Shaping a minibinder against a DUF2620 protein

The target is a DUF2620 domain-containing protein from the Terrabacteria group, possibly a single domain of it.

Target sequence: MRIVIGGQLGKQEIEQCIRSLNLPGVEVEILDDMQATMDIQSGRADYYLGACLTGGGGALAMAIALLGYGKCRALTEADEATIKAALDAGVKAFGFTPQLTSQVVPLLVGEMAGRK

The starting design is a helical minibinder of 74 residues: DDDELLKILLKEAYSFFEAIEYLIENSGNPEAFEEMYNSMAESVENAGDDPEEIFETLIKFEDLFIDMLEELER

This is the structural model for those sequences.
Amino acid sequence: MRIVIGGQLGKQEIEQCIRSLNLPGVEVEILDDMQATMDIQSGRADYYLGACLTGGGGALAMAIALLGYGKCRALTEADEATIKAALDAGVKAFGFTPQLTSQVVPLLVGEMAGRK
Amino acid sequence: DDDELLKILLKEAYSFFEAIEYLIENSGNPEAFEEMYNSMAESVENAGDDPEEIFETLIKFEDLFIDMLEELER
């Protein structure tokens, strides 16, 4: 499973949080938003994570433009049921504020890994 | 600090501008995205170096961007 990281801030923190989970078969790379989104479109990456200060769309703007609104989700809290519902709906790109990284990333990536 | 906050908010604005530019070139309704681009650019310019005004501008245009993209997907 390959995760690509975009957004405007906190990219190294997201990367470190993913690597700290020590999940087998999980690869992570920081890319600019256009390249990260193109990798999702082509199937070269499985998921996109990005942080922004607005939490709603700054990290997701390019992903929404290329993938469509239905493939993108802004997360306002670290809620397992919300994350499961989003993954069940086929969401590939997730955005959140950097303050949520330590809470969201373990739940989100843990659920992604549990489905593979 | 306010200088670092402003830089991050302007990077977020530039991400929106880049996404809108992509849609101008690749959507079936380039005129609507051109109007959004120009309106957002004017609002960011009028906000100047005030991070709070940039943040509020981003929230406004984020809502418009999402509403327009949601409508295209109907």

The site includes target loop residues Q8, L9, L53 and T54, strand residue C52, and a largely nonpolar helical stretch containing G57, G58, A61, M62, I64, A65, L66 and Y69. The binder meets it with its first and third helices. All structures and outcomes here are computed predictions, not measurements.

Step 1. Problem: Does E18D+A19F leave the binder binding the target better or worse than the starting design?

Solution: Far worse, by prediction. Beforehand, binder E18 rests on target M62, and binder A19 on A61 and M62. The variant cannot be placed reliably. Phenylalanine may be too bulky for alanine's spot, though the replacements are not tested separately.

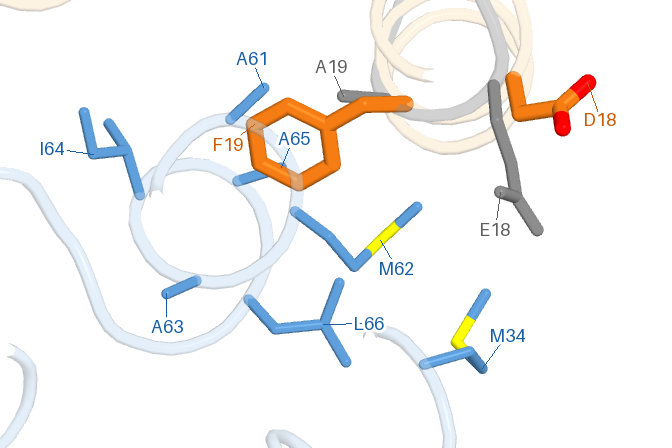
E18D+A19F laid onto the earlier pose near target A61 and M62, with old side chains gray, new ones orange and target residues blue. Throughout, dashed lines are the polar contacts of just the one model drawn; the text goes by what most predictions agree on, which may be fewer bonds.

Step 2. Problem: Would you expect F55Q+E73V to help this binder engage the target?

Solution: No, it should hinder engagement severely. In the third helix, F55 leans on target T54, while E73 touches G68 and Y69 and hydrogen-bonds to the backbone of Y69 and G70. No dependable pose emerges. Valine's side chain cannot make those bonds, which is one possible cause.

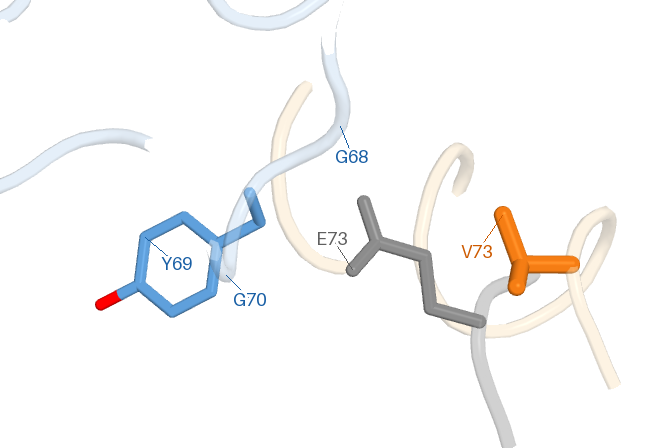
E73V beside target G68, Y69 and G70.

Step 3. Problem: A colleague thinks E62N+E70Y binds more poorly than the running best, still the starting design. Is that true?

Solution: No, predicted binding is comparable. Binder N62 still touches target G57 but lacks glutamate's hydrogen bonds to T54 and the G57 backbone. Y70 only grazes target Y69, which E70 lay against. Binder E12 gains a bond to the G58 backbone, perhaps compensating. The pair is not kept.

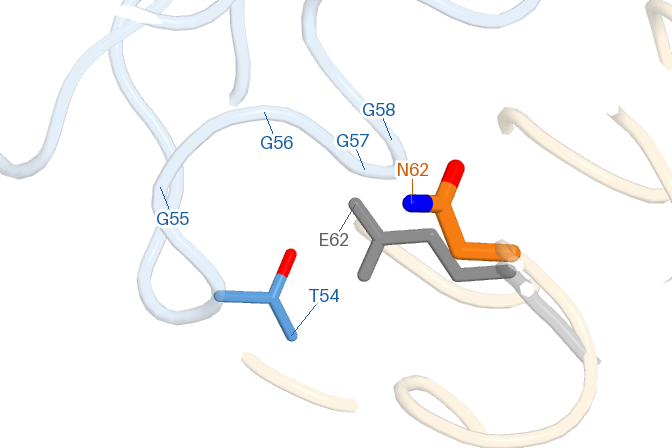
E62N beside target T54 through G58.

Step 4. Problem: Is binding to the target diminished in the K11E variant?

Solution: No, it is computed to be undiminished, though no better. Binder K11 hydrogen-bonds to the backbone of target Q8, whereas glutamate hardly reaches that residue. The bond looks dispensable, but lysine stays.

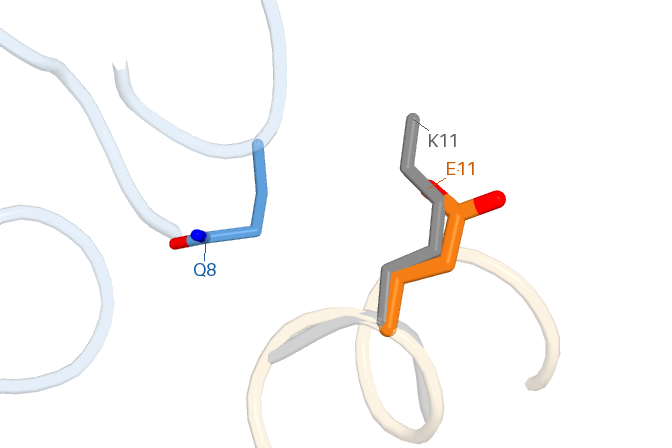
K11E next to target Q8.

Step 5. Problem: Which better describes F65M: a stronger binder than the running best, or a weaker one?

Solution: A weaker one, in the model. Binder F65 covers target A61 and I64, which methionine only brushes, and binder E12 and E62 both lose hydrogen bonds to T54. A broad, rigid ring probably fills this nonpolar patch better than a flexible chain.

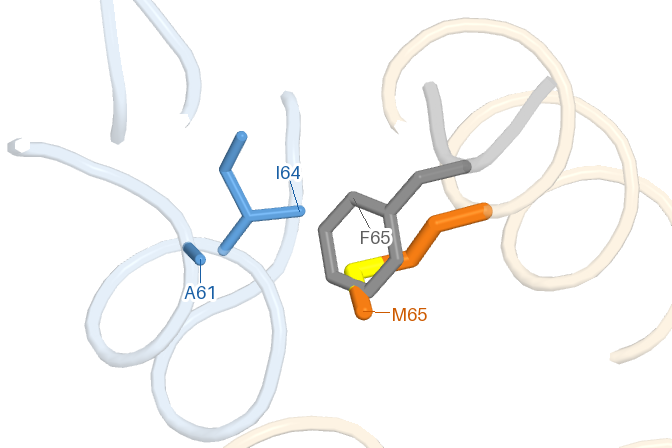
F65M facing target A61 and I64.

Step 6. Problem: Does L69K leave binding better or worse than the running best?

Solution: Better, by prediction, and it becomes the running best. Binder L69 touches target I64, while lysine reaches both I64 and A65. Binder I66 also gains I64, although a few contacts elsewhere lapse. Lysine's long hydrocarbon stem may lie across this surface while its charge stays in water.

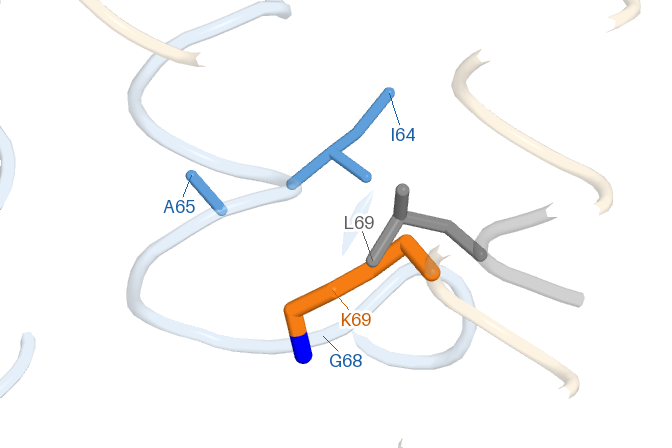
L69K alongside target I64, A65 and G68.

Step 7. Problem: Would you expect F16L+F55H to help the binder engage the target?

Solution: Yes, it should help, and both replacements join L69K in the running best. Binder F16 sits on target G57, G58 and A61, but leucine just skims A61. H55 only grazes L53 and T54, where F55 pressed on T54. Binder S15 gains a hydrogen bond to D33, while E12 loses one to T54. These contacts do not readily explain the gain, and neither replacement can take sole credit.

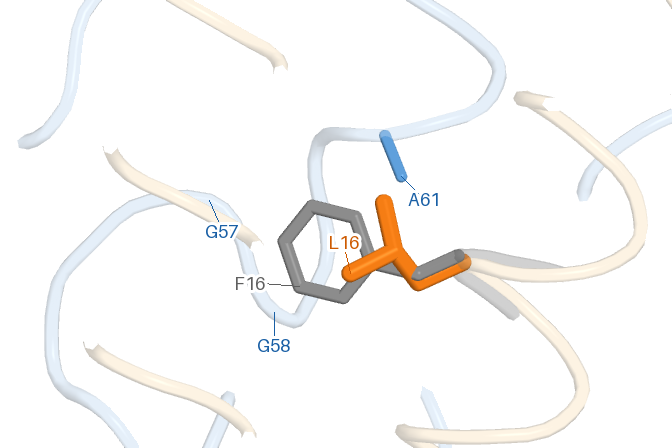
F16L opposite target G57, G58 and A61.

Step 8. Problem: Is my colleague correct that L9A binds more poorly than the running best?

Solution: Yes, the prediction agrees. Binder L9, in the first helix, nestles against target L53, and alanine scarcely reaches it. The likely cost is the lost burial of nonpolar surface.

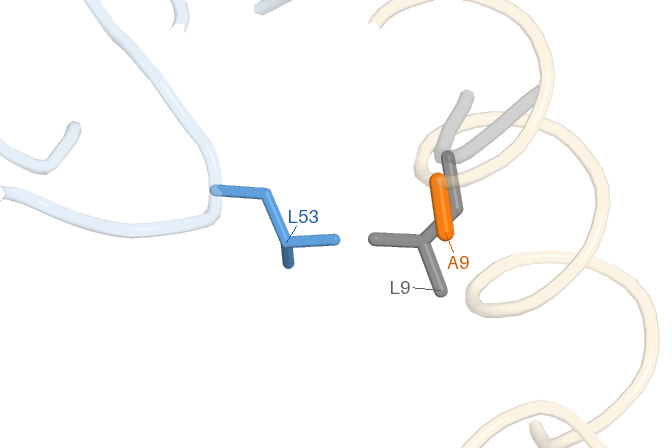
L9A beside target L53.

Step 9. Problem: Is binding diminished in the E12D variant?

Solution: Yes, predicted binding is sharply diminished. Binder E12 fits against target Q8, C52 and L53 and hydrogen-bonds to the L53 backbone. Aspartate touches Q8 and G58 but loses C52 and L53. The charge is the same, so the missing carbon of reach probably matters.

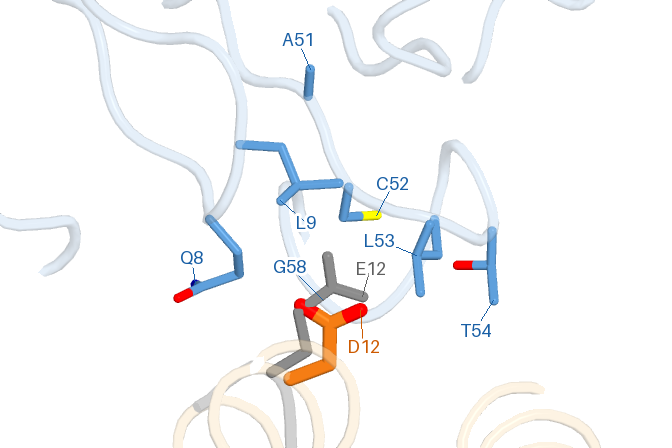
E12D among target Q8, C52, L53, T54 and G58.

Step 10. Problem: Is E18K a stronger binder than the running best, or a weaker one?

Solution: Neither; it is modelled as equivalent and is not kept. Binder E18 lies on target M62, which lysine barely meets. Binder E12 gains hydrogen bonds to T54 while S15 loses its bond to D33. Position 18 apparently accepts either charge.

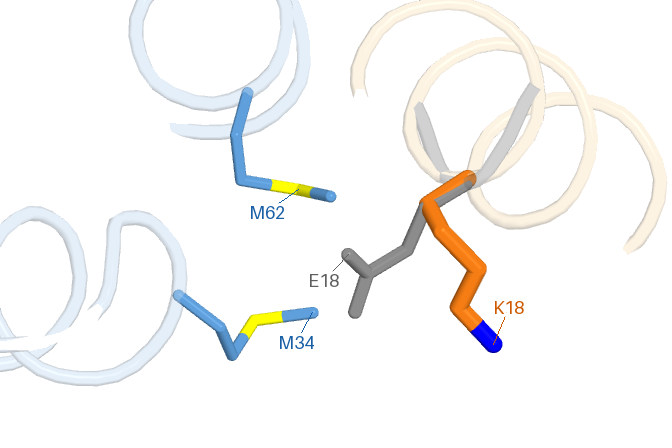
E18K near target M34 and M62.

Step 11. Problem: Does E12N leave binding better or worse than the running best?

Solution: Far worse, by prediction. Where glutamate reaches target Q8, C52 and the L53 backbone, asparagine yields no trustworthy pose. It is as short as aspartate and also uncharged, so both results fit a need for glutamate's length.

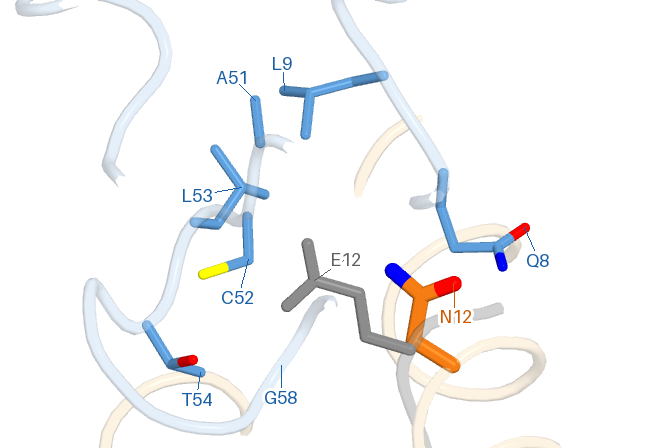
E12N laid onto the earlier pose near target Q8, C52 and L53.

Step 12. Problem: Would you expect L9M+L23E to help the binder engage the target?

Solution: No, it should hinder engagement greatly. Binder M9 still meets target L53 and E23 still meets A65, as the leucines did, but binder I59 loses T54 and K69 loses A65. A charge against nonpolar A65 is a plausible penalty, though methionine may contribute too.

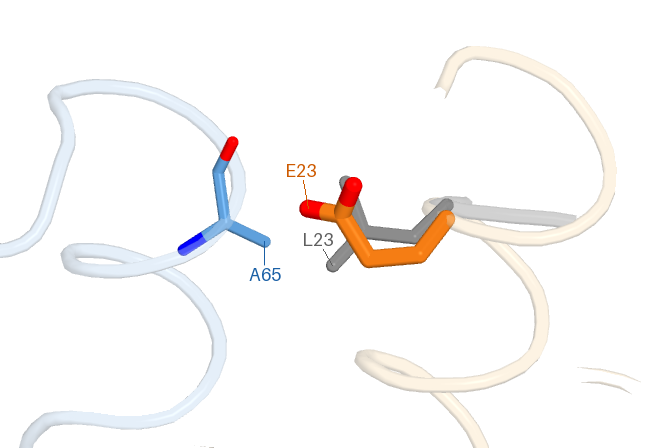
L23E against target A65.

Step 13. Problem: My colleague suspects K11M+E56K binds more poorly than the running best. Do you agree?

Solution: No, computed binding is comparable, and the pair is set aside. Binder K11 now rests on target Q8, which methionine only brushes. Position 56 has no lasting target contact with either charge. As with K11E, position 11 seems forgiving.

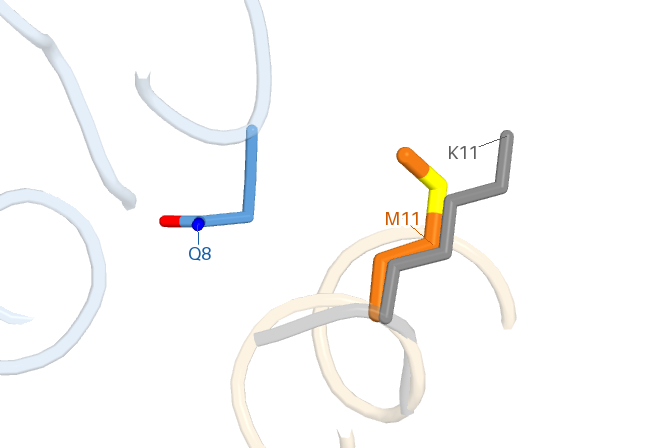
K11M next to target Q8.

Step 14. Problem: Is binding diminished in the L9Q+E62H variant?

Solution: Yes, heavily so in the model. Polar Q9 largely gives up leucine's contact with target L53. Binder H62 still touches G57 but lacks glutamate's hydrogen bonds to T54 and the backbone of G57 and G58. Since E62N was tolerated in an earlier pair and L9A hurt alone, position 9 is a reasonable suspect, though histidine's bulk could also matter.

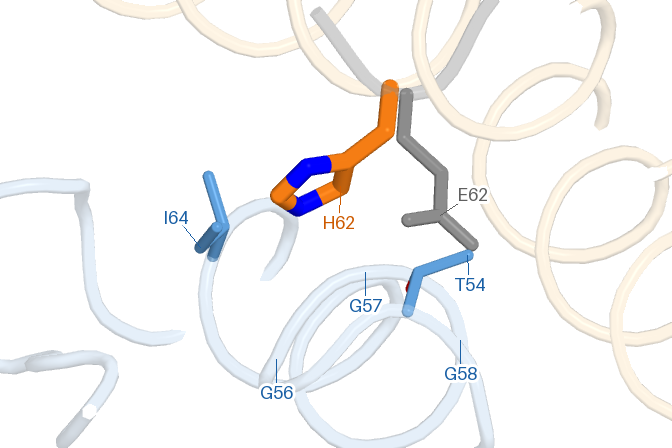
E62H beside target T54, G57 and G58.

Step 15. Problem: Which better describes L9Y+E18L: stronger than the running best, or weaker?

Solution: Much weaker, as predicted here. Binder Y9 keeps the contact with target L53, L18 mostly loses M62, and binder S15 switches its hydrogen bond from D33 to Q8. Tyrosine may fit less well than leucine despite touching, but the pair leaves the cause open.

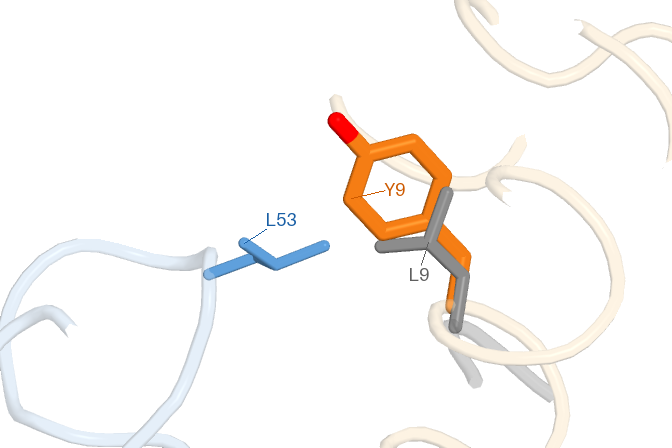
L9Y against target L53.

Step 16. Problem: Does D1S+L5E leave binding better or worse than the running best?

Solution: Better, by prediction, and both are kept. Binder position 1 stays clear of the target, and position 5 only grazes L53 before and after. Binder E12 gains contact with G58. Serine and glutamate suit the start of a helix and might steady it, but the contacts offer little explanation.

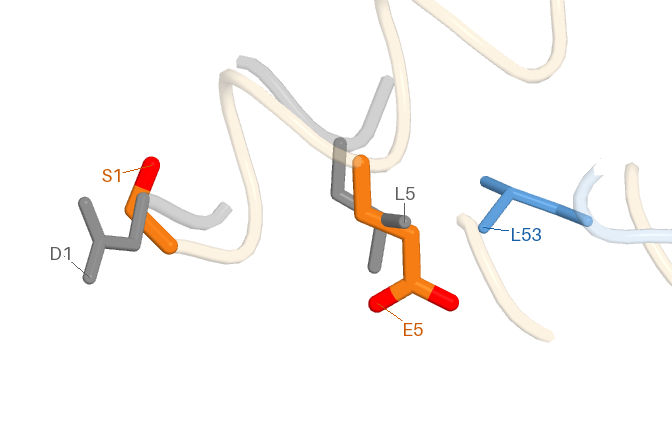
D1S+L5E shown with target L53.

The best design overall carries D1S+L5E+F16L+F55H+L69K. It is predicted to bind far better than the start, with a confidently modelled interface.

Final sequence: SDDEELKILLKEAYSLFEAIEYLIENSGNPEAFEEMYNSMAESVENAGDDPEEIHETLIKFEDLFIDMKEELER

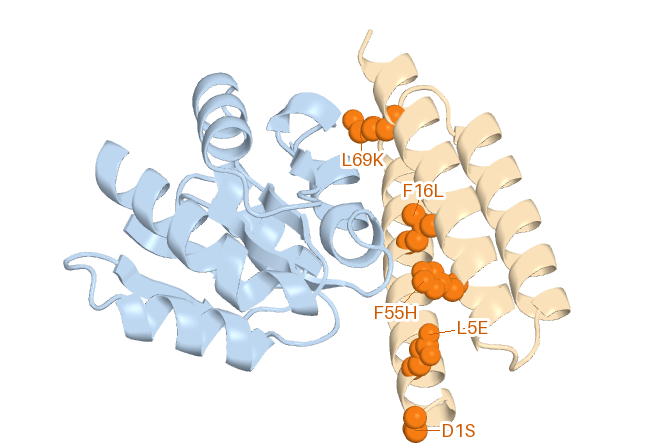
The final complex, with the target pale blue, the binder pale orange and the replaced side chains as orange spheres.

What does this target want? The predictions favor a binder with glutamate at 12, long enough to reach the target's L53 backbone, and leucine at 9 against the L53 side chain. Over the target's nonpolar helix, they favor phenylalanine at 65 and lysine at 69. Small A19 and nonpolar L23 are worth keeping, as is E73 by target Y69, although each was changed only in a pair. Binder E62 hydrogen-bonds around target T54 and G57 but may not be essential.

Positions 11 and 18 appear tolerant of charge reversal, and the predictions prefer leucine at 16 with histidine at 55, and serine at 1 with glutamate at 5, as pairs. They argue against shortening position 12, trimming position 9 or trading the ring at 65 for methionine and, more tentatively, against bulk at 19 or an acid at 23.